# Fitting a helical minibinder to a Nocardia ADF-H protein

The surface covered by the binder ran from one helix of the target, across a strand, to a helix near the C-terminus. It was largely nonpolar in the middle, with several arginines around the rim. The target was an ADF-H domain-containing protein from Nocardia, and the binder was a 68-residue minibinder with two helices.

Target sequence: MHLSLDSAHGELDDFLADRVPNRYVRLRLRDEHTISPMDDGVAASFDDLLDDLPEAEACWVLVHFGYADSDGDRIIEPVILSWAPPAMRGSAGAQLVLGARDIALRLTEPVPQILLTRRMSHQDVAQFLRSRH

Starting binder: LNEFYKRSEKLFNEMKSVAREFLDNAKDEESKKKAQAEFDKLMEEYHDLMEEYEEEMEEEEEEEEEEQ

Co-folded model of the target and the binder:
């Protein structure tokens, strides 16, 4: 299964060109073959970005995530947040988890994926990233 | 906390593998249903693990408040 990102090329190109903290693109399954953009921009904070996540619908948030790594060095890296809320209906979970690879391939660079099942703080997400790196 | 993140990564890697079986590799309906059921089980385990994490954080916060 490979999902099309044809409708999001502009948003993804803009995302790659603007590597500042909390620059983001929200993406959803439009149908079983297509990922389409919901919106993009620069969020005032990471918590604000997560406040807008749909309570019952799967989506991806591609974000330039700024944090201190395990050595204390400040970094900014693109991260795919795969959102699978507890109230999510249907069987979109597999497409959500696997479809992040189509997003990463389009970006042509390594992009960590974190599966979120509830809104988490900036620090919690940073801890997940440190544990994987 | 380090063990929690390792458990979550193991589950997530299993979910990715099973999602690939469900969506890419399974060639008949019986195999698709089996892979889908396994994915749903892993997703439920992941939700349970995140709930466990949140409960442990709440318990630690309560203990710190009581010590103050």
């Amino acid at each position: 299964m490979h999902l099309s990102l044809d409708s999001a090329h502009g948003e993804l190109d803009d995302f790659l060109a603007d590597r500042v903290p909390n620059r983001y693109v929200r993406l959803r399954l439009r149908d079983e073959h297509t990922i389409s953009p919901m919106d993009d921009g620069v969020a005032a904070s990471f918590d604000d970005l997560l406040d807008d996540l749909p309570e019952a619908e799967a989506c991806w948030v591609l974000v330039h995530f700024g944090y201190a790594d395990s050595d204390g060095d400040r970094i900014i890296e693109p991260v795919i947040l795969s959102w699978a809320p507890p109230a999510m209906r249907g069987s979109a979970g597999a497409q959500l988890v696997l479809g992040a690879r189509d997003i990463a391939l389009r970006l042509t660079e390594p992009v960590p994926q974190i599966l979120l099942t509830r809104r988490m703080s900036h620090q919690d997400v940073a801890q997940f990233l440190r544990s994987r790196h | 906390l380090n063990e929690f993140y390792k458990r979550s990564e193991k589950l997530f890697n299993e979910m990715k593998s099973v999602a690939r079986e469900f969506l890419d590799n399974a060639k008949d309906e019986e195999s698709k249903k089996k892979a889908q059921a396994e994915f749903d089980k892993l997703m439920e385990e992941y939700h349970d693990l995140m709930e466990e994490y949140e409960e442990e954080m709440e318990e630690e916060e309560e203990e710190e408040e009581e010590e103050q």

All structures and binding changes described here came from computer prediction, and none was measured.

At the start, the binder's first helix laid Phe12 against the target's Val97 and Leu115, and its second helix brought Met43 and Tyr46 to the same leucine. Each trial mutated the current lead, meaning the best design so far. Mutated residues always belong to the binder, and the residues they touch to the target.

## The first helix and the Arg101 rim

Trial 1 put glycine in place of Ala19 and glutamate in place of Arg20, for a gain in predicted affinity. Arg20 had sat near the target's Arg101, positive beside positive. Glutamate formed a salt bridge there, touched Leu98 and hydrogen-bonded to the Met1 backbone, while glycine loosened the contact with Ala94. Charge reversal seemed the likelier cause, though it was not tested alone. Both mutations were carried forward.

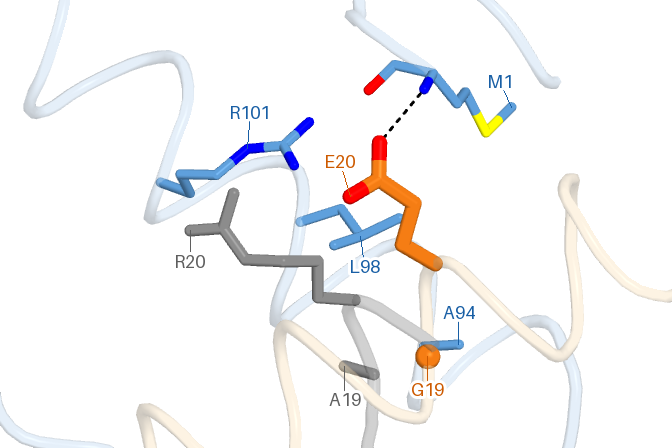
Glutamate in place of Arg20 and glycine in place of Ala19, with old side chains gray, new ones orange, and the target's Met1, Ala94, Leu98 and Arg101 blue. In every panel, a dashed line is a polar contact in that particular model; the text counts only contacts that most of the models share.

With phenylalanine in place of Leu1, valine in place of Phe12 and asparagine in place of Glu20, the modelled interface of trial 2 was far less stable. Position 1 still touched the target's Gln127, but the small valine kept only Leu115, giving up Val97, Ala100 and Gln113. Neutral asparagine lost the Arg101 salt bridge and the bond to Met1. Any of these losses could have contributed.

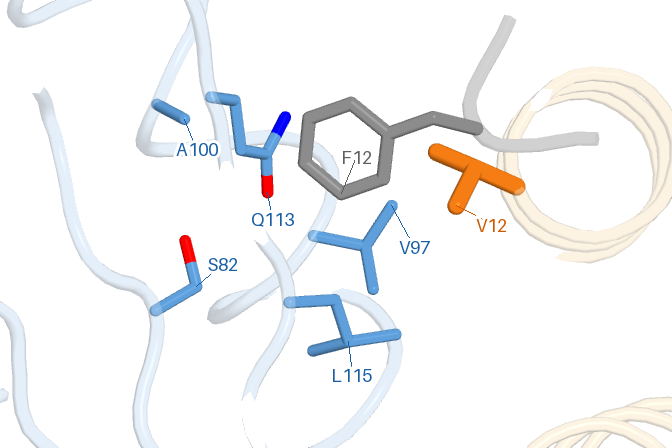
Valine in place of Phe12, beside the target's Val97, Ala100, Gln113 and Leu115.

## The second helix and the central strand

Should the binder carry tyrosine in place of Phe39 and aspartate in place of both Glu44 and Glu54, trial 3 predicted, its affinity would fall steeply. Phe39 had rested on the target's Gly93, Ala94 and Val97, and the glutamates had paired with Arg89 and Arg118. The variant could not be placed reliably, so a poorly accommodated hydroxyl or the shorter reach of aspartate remained conjecture.

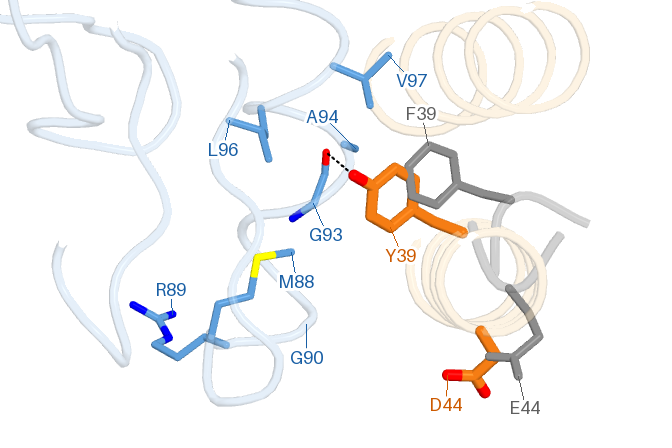
Tyrosine in place of Phe39 and aspartate in place of Glu44, near the target's Arg89, Gly93, Ala94 and Val97.

Trial 4 set arginine in place of Lys6 and leucine in place of Met43 against the current lead, which held a large advantage in predicted binding. Lys6 had only grazed the target's Arg132, whereas Met43 had lain against Leu115. Branched leucine may have fitted that spot badly, but no dependable model of the complex emerged to show it.

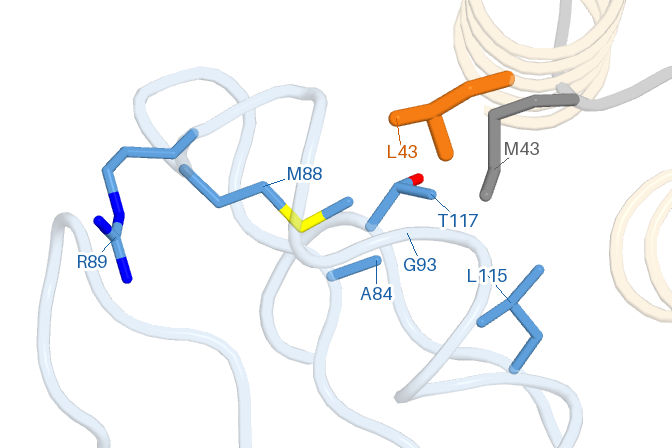
Leucine in place of Met43, near the target's Ala84, Met88 and Leu115.

Trial 5 combined glutamate in place of Asp40, methionine in place of Tyr46 and leucine in place of Met57, and the thing to know is that they greatly weakened the predicted interaction. Asp40 and Tyr46 had hydrogen-bonded to the target's backbone at Gly90 and Leu115, and Met57 had touched Gln127. Methionine lacks tyrosine's hydroxyl, but the new arrangement was too uncertain to identify a cause.

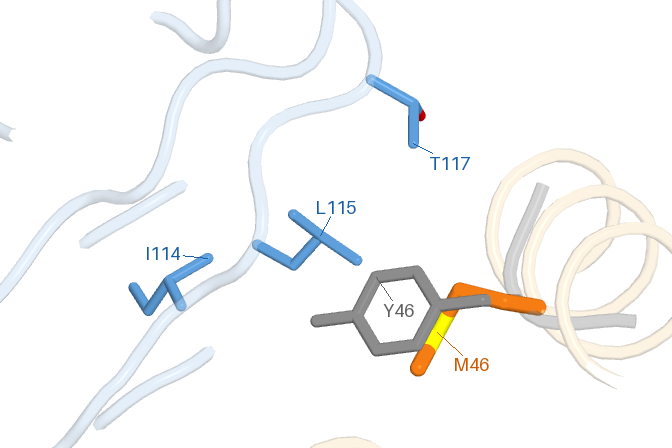
Methionine in place of Tyr46, laid onto the earlier design's pose beside the target's Ile114, Leu115 and Thr117.

## Aromatic contacts from Leu115 to Phe128

In trial 6, the computed effect of phenylalanine in place of Tyr5 and histidine in place of Phe22 on binding was strongly negative. Tyr5 had nestled among the target's Pro112, Phe128, Leu129 and Arg132 and hydrogen-bonded to the Gln113 backbone. Without the hydroxyl, the ring lay against Gln127, Phe128 and Ser131. His22 let go of Gly90, Ser91 and Ala94, so the first helix may have lost its grip at both ends.

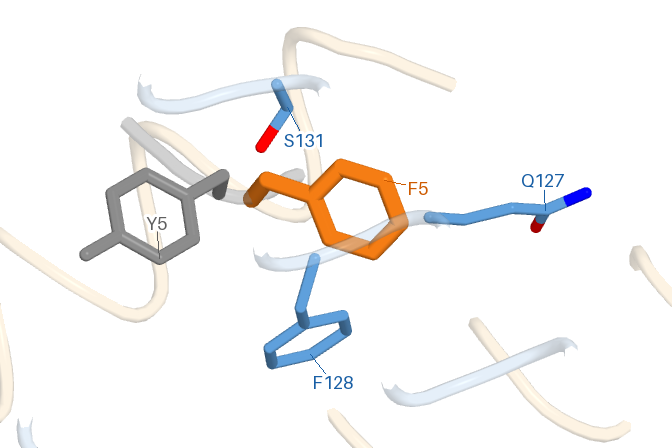
Phenylalanine in place of Tyr5, with the old binder laid onto the new pose, beside the target's Gln127, Phe128 and Ser131.

Trial 7 put histidine in place of both Phe4 and Tyr46, and valine in place of Met57, for a loss in predicted affinity. The histidines still touched the target's Phe128 and Leu115, but the hydrogen bond to the Leu115 backbone disappeared, and valine fell short of Gln127. The binder's Glu54 also came near the target's Asp124, a possible repulsion. No single change stood out as responsible.

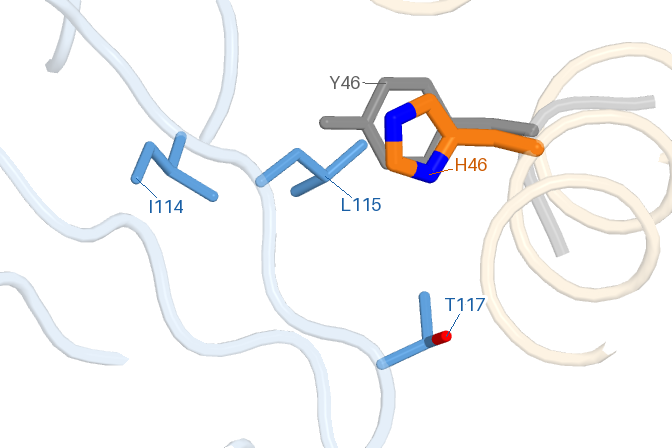
Histidine in place of Tyr46, beside the target's Ile114, Leu115 and Thr117.

After trial 8 introduced tyrosine in place of Phe12, methionine in place of Phe22 and alanine in place of Asp24, the interface was predicted to be much less stable. Tyr12 gained a hydrogen bond to the target's Gln113 but left Ala100, and the binder's Tyr5 lost its own bond to Gln113. Met22 kept the old contacts, while Ala24 released Met1. The new hydrogen bond apparently did not repay these losses.

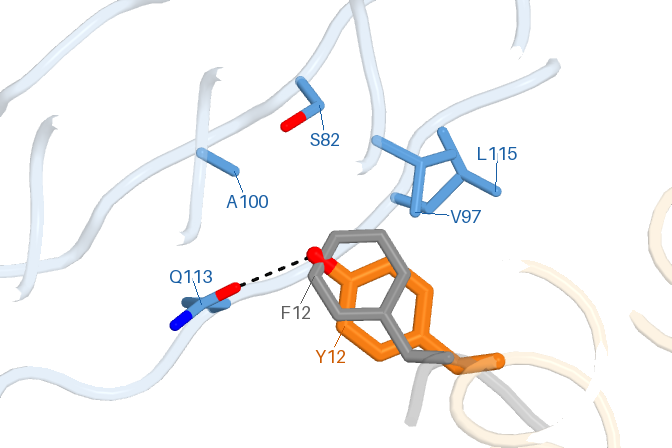
Tyrosine in place of Phe12, beside the target's Val97, Ala100, Gln113 and Leu115.

Were the binder to carry histidine in place of both Tyr5 and Ser8, and glycine in place of Asp40, as in trial 9, its expected affinity would drop sharply. His5 bonded to the target's backbone at Ser131 and Arg132 but abandoned Pro112, Gln113, Phe128 and Leu129. His8 stayed on Phe128, and Gly40 lost Arg89 and Gly90. Reduced packing probably mattered, and glycine may also have loosened the second helix.

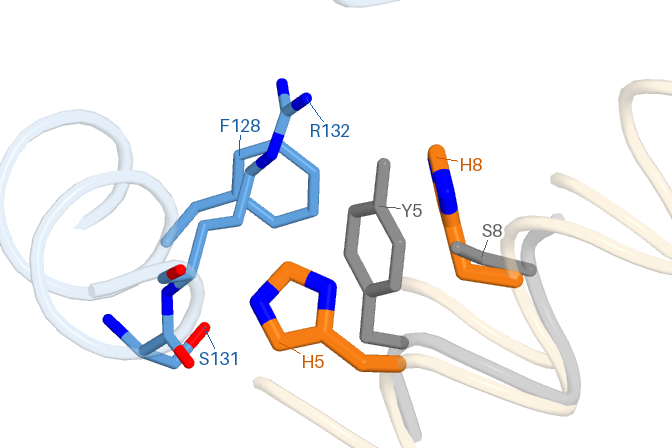
Histidine in place of Tyr5 and Ser8, with the old binder laid onto the new pose, near the target's Phe128, Ser131 and Arg132.

## The polar edges and the loop around Met88

Trial 10 compared methionine in place of Asp24 and tyrosine in place of both His47 and Met57 with the current lead, and predicted binding heavily favored the lead. Tyr47 reached beyond the target's Thr117 to bond with the backbone of Ala84 and Pro85. However, Met24 lost the hydrogen bond to Met1, Tyr57 left Gln127, and the whole binder shifted. The new contacts may have come at the expense of the overall fit.

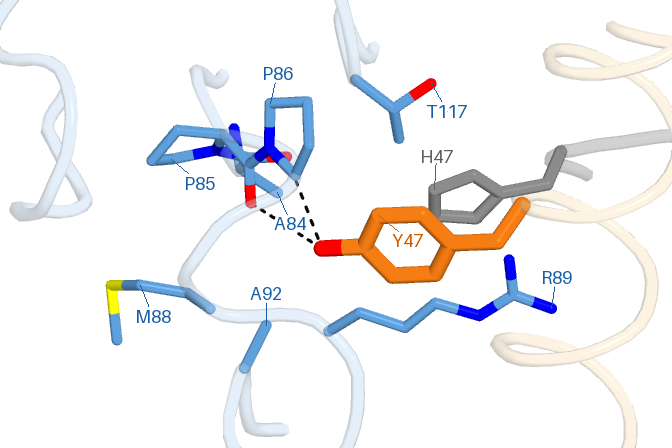
Tyrosine in place of His47, near the target's Ala84, Pro85, Arg89 and Thr117.

The main point about trial 11, with arginine in place of Glu20 and aspartate in place of Met57, was that it weakened the modelled interaction. Arginine kept the target's Leu98 but lost the Arg101 salt bridge and the Met1 hydrogen bond, and aspartate no longer reached Gln127. This fitted a preference for an acid at position 20, although the second mutation clouded the comparison.

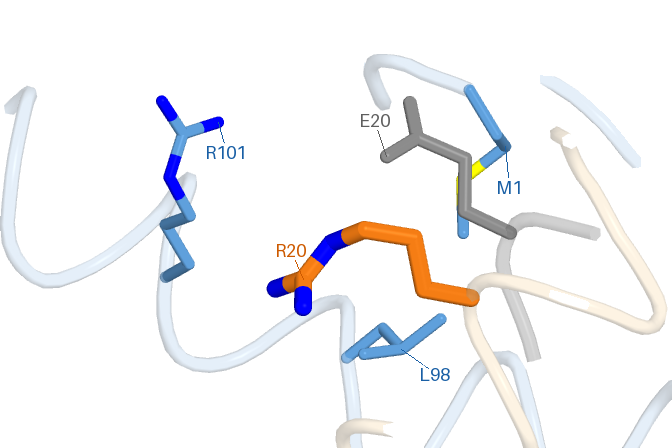
Arginine in place of Glu20, beside the target's Met1, Leu98 and Arg101.

In trial 12, the effect of tryptophan in place of Met43, histidine in place of Tyr46 and glutamine in place of Glu54 on predicted binding was positive. Where methionine had touched only the target's Leu115, the broad indole also covered Ala84, Met88, Arg89, Gly90 and Gly93. His46 and Gln54 stayed against Leu115 and Arg118 but lost a hydrogen bond and a salt bridge, respectively. The wider packing plausibly outweighed those losses, and all three mutations entered the current lead.

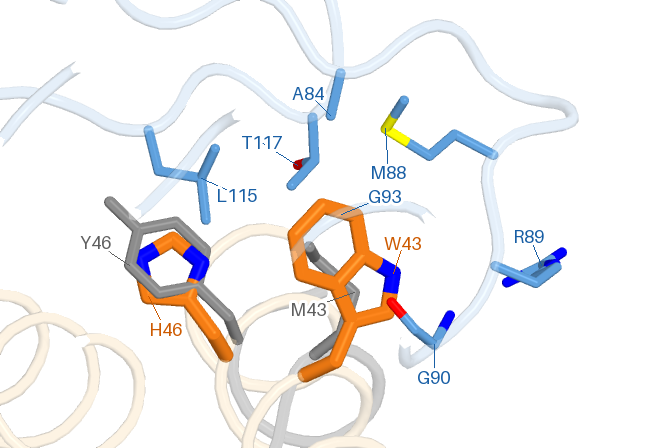
Tryptophan in place of Met43 and histidine in place of Tyr46, near the target's Ala84, Met88, Arg89, Gly93 and Leu115.

## The helix face at Ala94 and Leu98

Trial 13 put arginine in place of Asn2, alanine in place of Gly19 and aspartate in place of Glu52, giving rough parity in predicted affinity. Positions 2 and 52 had little or no contact before or after. Alanine's methyl group settled onto the target's Ala94 and Leu98, but the binder's Leu23 lost Ala94, perhaps an even exchange. The current lead was retained.

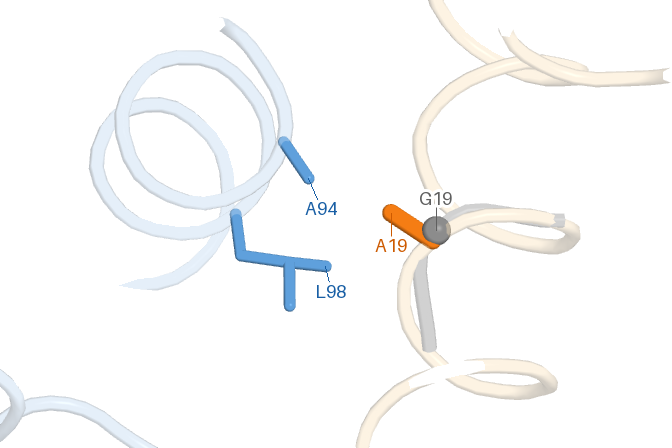
Alanine in place of Gly19, beside the target's Ala94 and Leu98.

With arginine in place of Leu23, tyrosine in place of Phe39 and glutamate in place of Tyr53, the computed interface of trial 14 was far less stable. Leu23 had covered the target's Met1 and Ala94, and Tyr53 had lain on Met120, Asp124 and Phe128, so both new charges probably met unsuitable surroundings. Tyrosine at position 39, opposite Gly93, again accompanied a complex too uncertain to interpret.

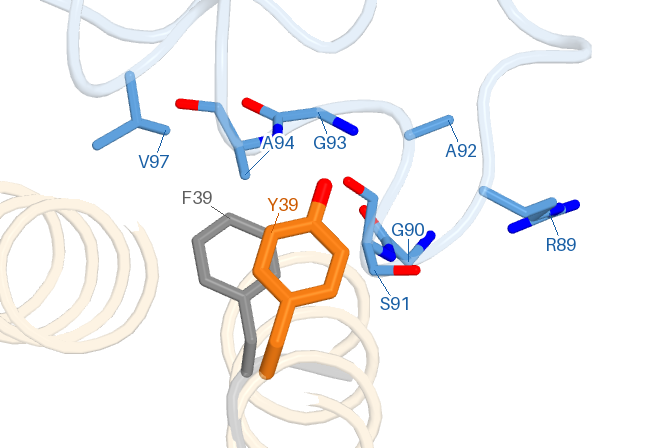
Tyrosine in place of Phe39, laid onto the earlier design's pose near the target's Gly90, Gly93, Ala94 and Val97.

Should the binder carry alanine in place of Gly19, phenylalanine in place of Leu23 and isoleucine in place of Gln36, trial 15 predicted, its affinity would rise. Ala19 again met the target's Ala94 and Leu98, and Phe23 added Gln95 and Leu98 to leucine's contacts. Ile36 traded a hydrogen bond with Ser91 for packing against Gly90, while the binder's Asp40 and Trp43 gained bonds to the target's backbone at Gly90 and Met88. Fuller nonpolar coverage likely helped, and all three mutations were kept.

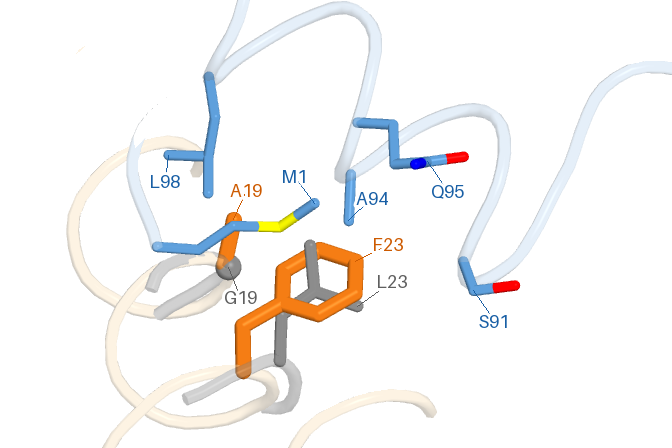
Phenylalanine in place of Leu23 and alanine in place of Gly19, beside the target's Met1, Ala94, Gln95 and Leu98.

## The Phe128 patch and the nonpolar center

Trial 16 matched methionine in place of Leu1, isoleucine in place of Phe22 and tryptophan in place of Tyr53 against the current lead, and the predicted advantage went to the lead. Tryptophan added the target's Gln127 but lost tyrosine's hydrogen bonds to the backbone of Asp124 and Phe128. Position 1 now only brushed Gln127 and Ser131, and position 22 drew back from Ser91. These modest losses may have added up.

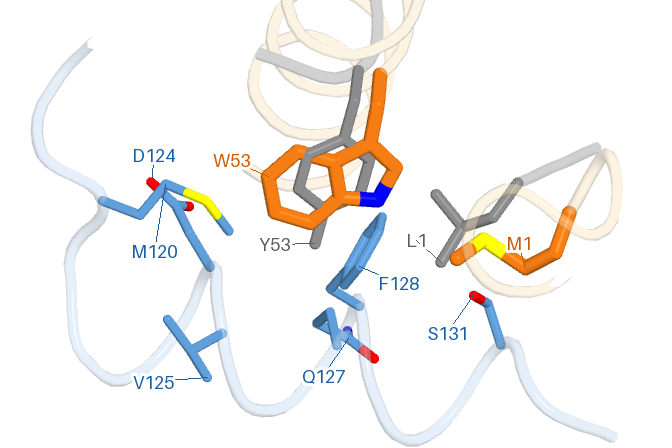
Tryptophan in place of Tyr53 and methionine in place of Leu1, near the target's Met120, Asp124, Gln127, Phe128 and Ser131.

Trial 17 used leucine in place of Phe12, tyrosine in place of Phe23 and phenylalanine in place of Tyr53, and the thing to know is that they left the predicted interaction about the same. Leu12 kept only the target's Leu115, while Tyr23 left Ala94 and bonded to the Ser91 backbone. Phe53 preserved the packing without the hydrogen bonds. The lost contacts were apparently dispensable or compensated, a caution against blaming similar losses alone in trials 2 and 16. The mutations were not adopted.

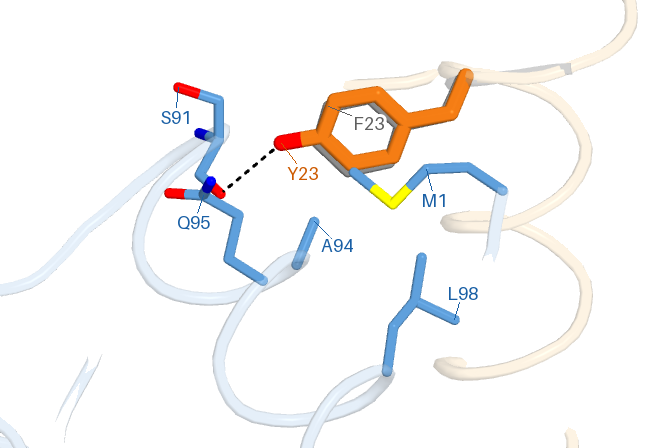
Tyrosine in place of Phe23, beside the target's Met1, Ser91, Gln95 and Leu98.

In trial 18, the modelled effect of leucine in place of Met15 and threonine in place of Lys16 on binding was roughly neutral. Leucine held the target's Val97 but lost Leu115, and threonine touched Arg101 as lysine had. Removing a positive charge there may have offset the lost packing. The current lead stayed as it was.

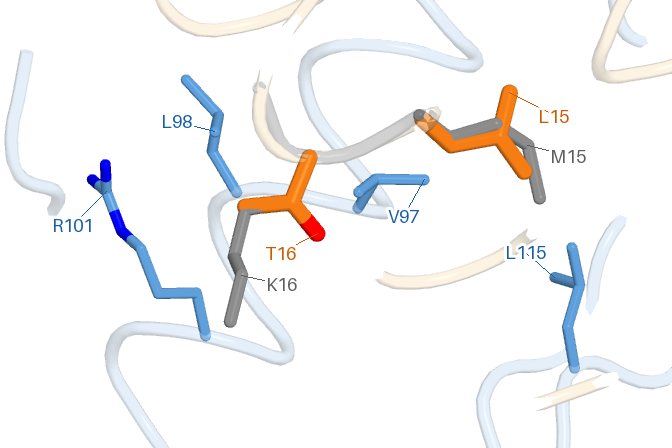
Threonine in place of Lys16 and leucine in place of Met15, near the target's Val97, Arg101 and Leu115.

Trial 19 put threonine in place of Leu1 and valine in place of Met15, for a large loss in predicted affinity. Leu1 had touched the target's Gln127 and Ser131, and Met15 had spanned Val97 and Leu115. Valine is shorter and less suited to helices than methionine or leucine, which might have mattered, but there was no trustworthy structure to confirm it.

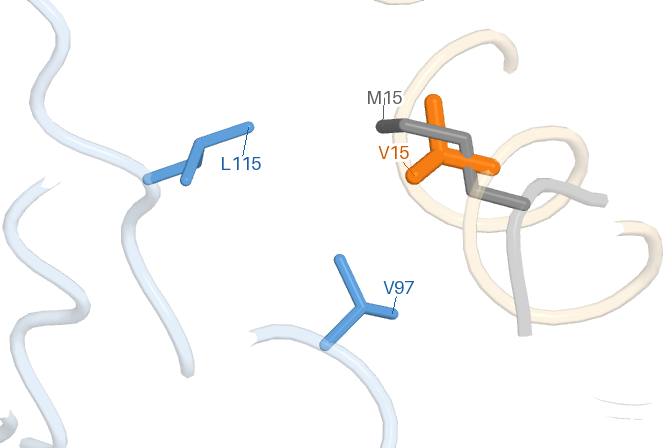
Valine in place of Met15, beside the target's Val97 and Leu115.

## The interface as a whole

The best design came from trial 15 and was predicted to bind far better than the start. It carried Glu20, Phe23, Ile36, Trp43, His46 and Gln54, with position 19 returned to alanine.

Final binder: LNEFYKRSEKLFNEMKSVAEEFFDNAKDEESKKKAIAEFDKLWEEHHDLMEEYQEEMEEEEEEEEEEQ

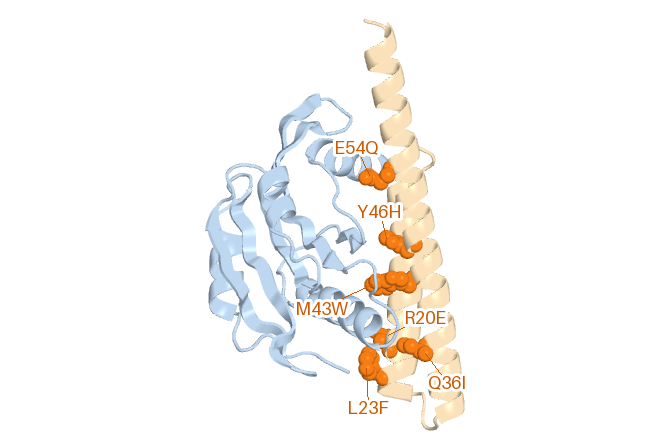
The final complex, with the target pale blue, the binder pale orange and the side chains that differ from the start as orange spheres.

The predictions favored broad nonpolar coverage, though mutations always came in groups and single-position preferences remained inferences. On the binder, that meant phenylalanine or possibly leucine at 12 and methionine or leucine at 15, facing the target's Val97 and Leu115. It also meant an aromatic ring at 23 and phenylalanine at 39 around the target's Ala94, tryptophan at 43 against its Met88 loop, and tyrosine at 5 and tyrosine or phenylalanine at 53 beside its Phe128. At the rim, the favored binder had glutamate at 20 opposite the target's Arg101, phenylalanine at 22, and aspartates at 24 and 40 bonding to the target's backbone.

The predictions disfavored variants with valine at 12 or 15, tyrosine at 12 or 39, leucine at 43, a positive charge at 20, or charged side chains at 23 and 53. They also gave no reward for new hydrogen bonds when established contacts elsewhere gave way.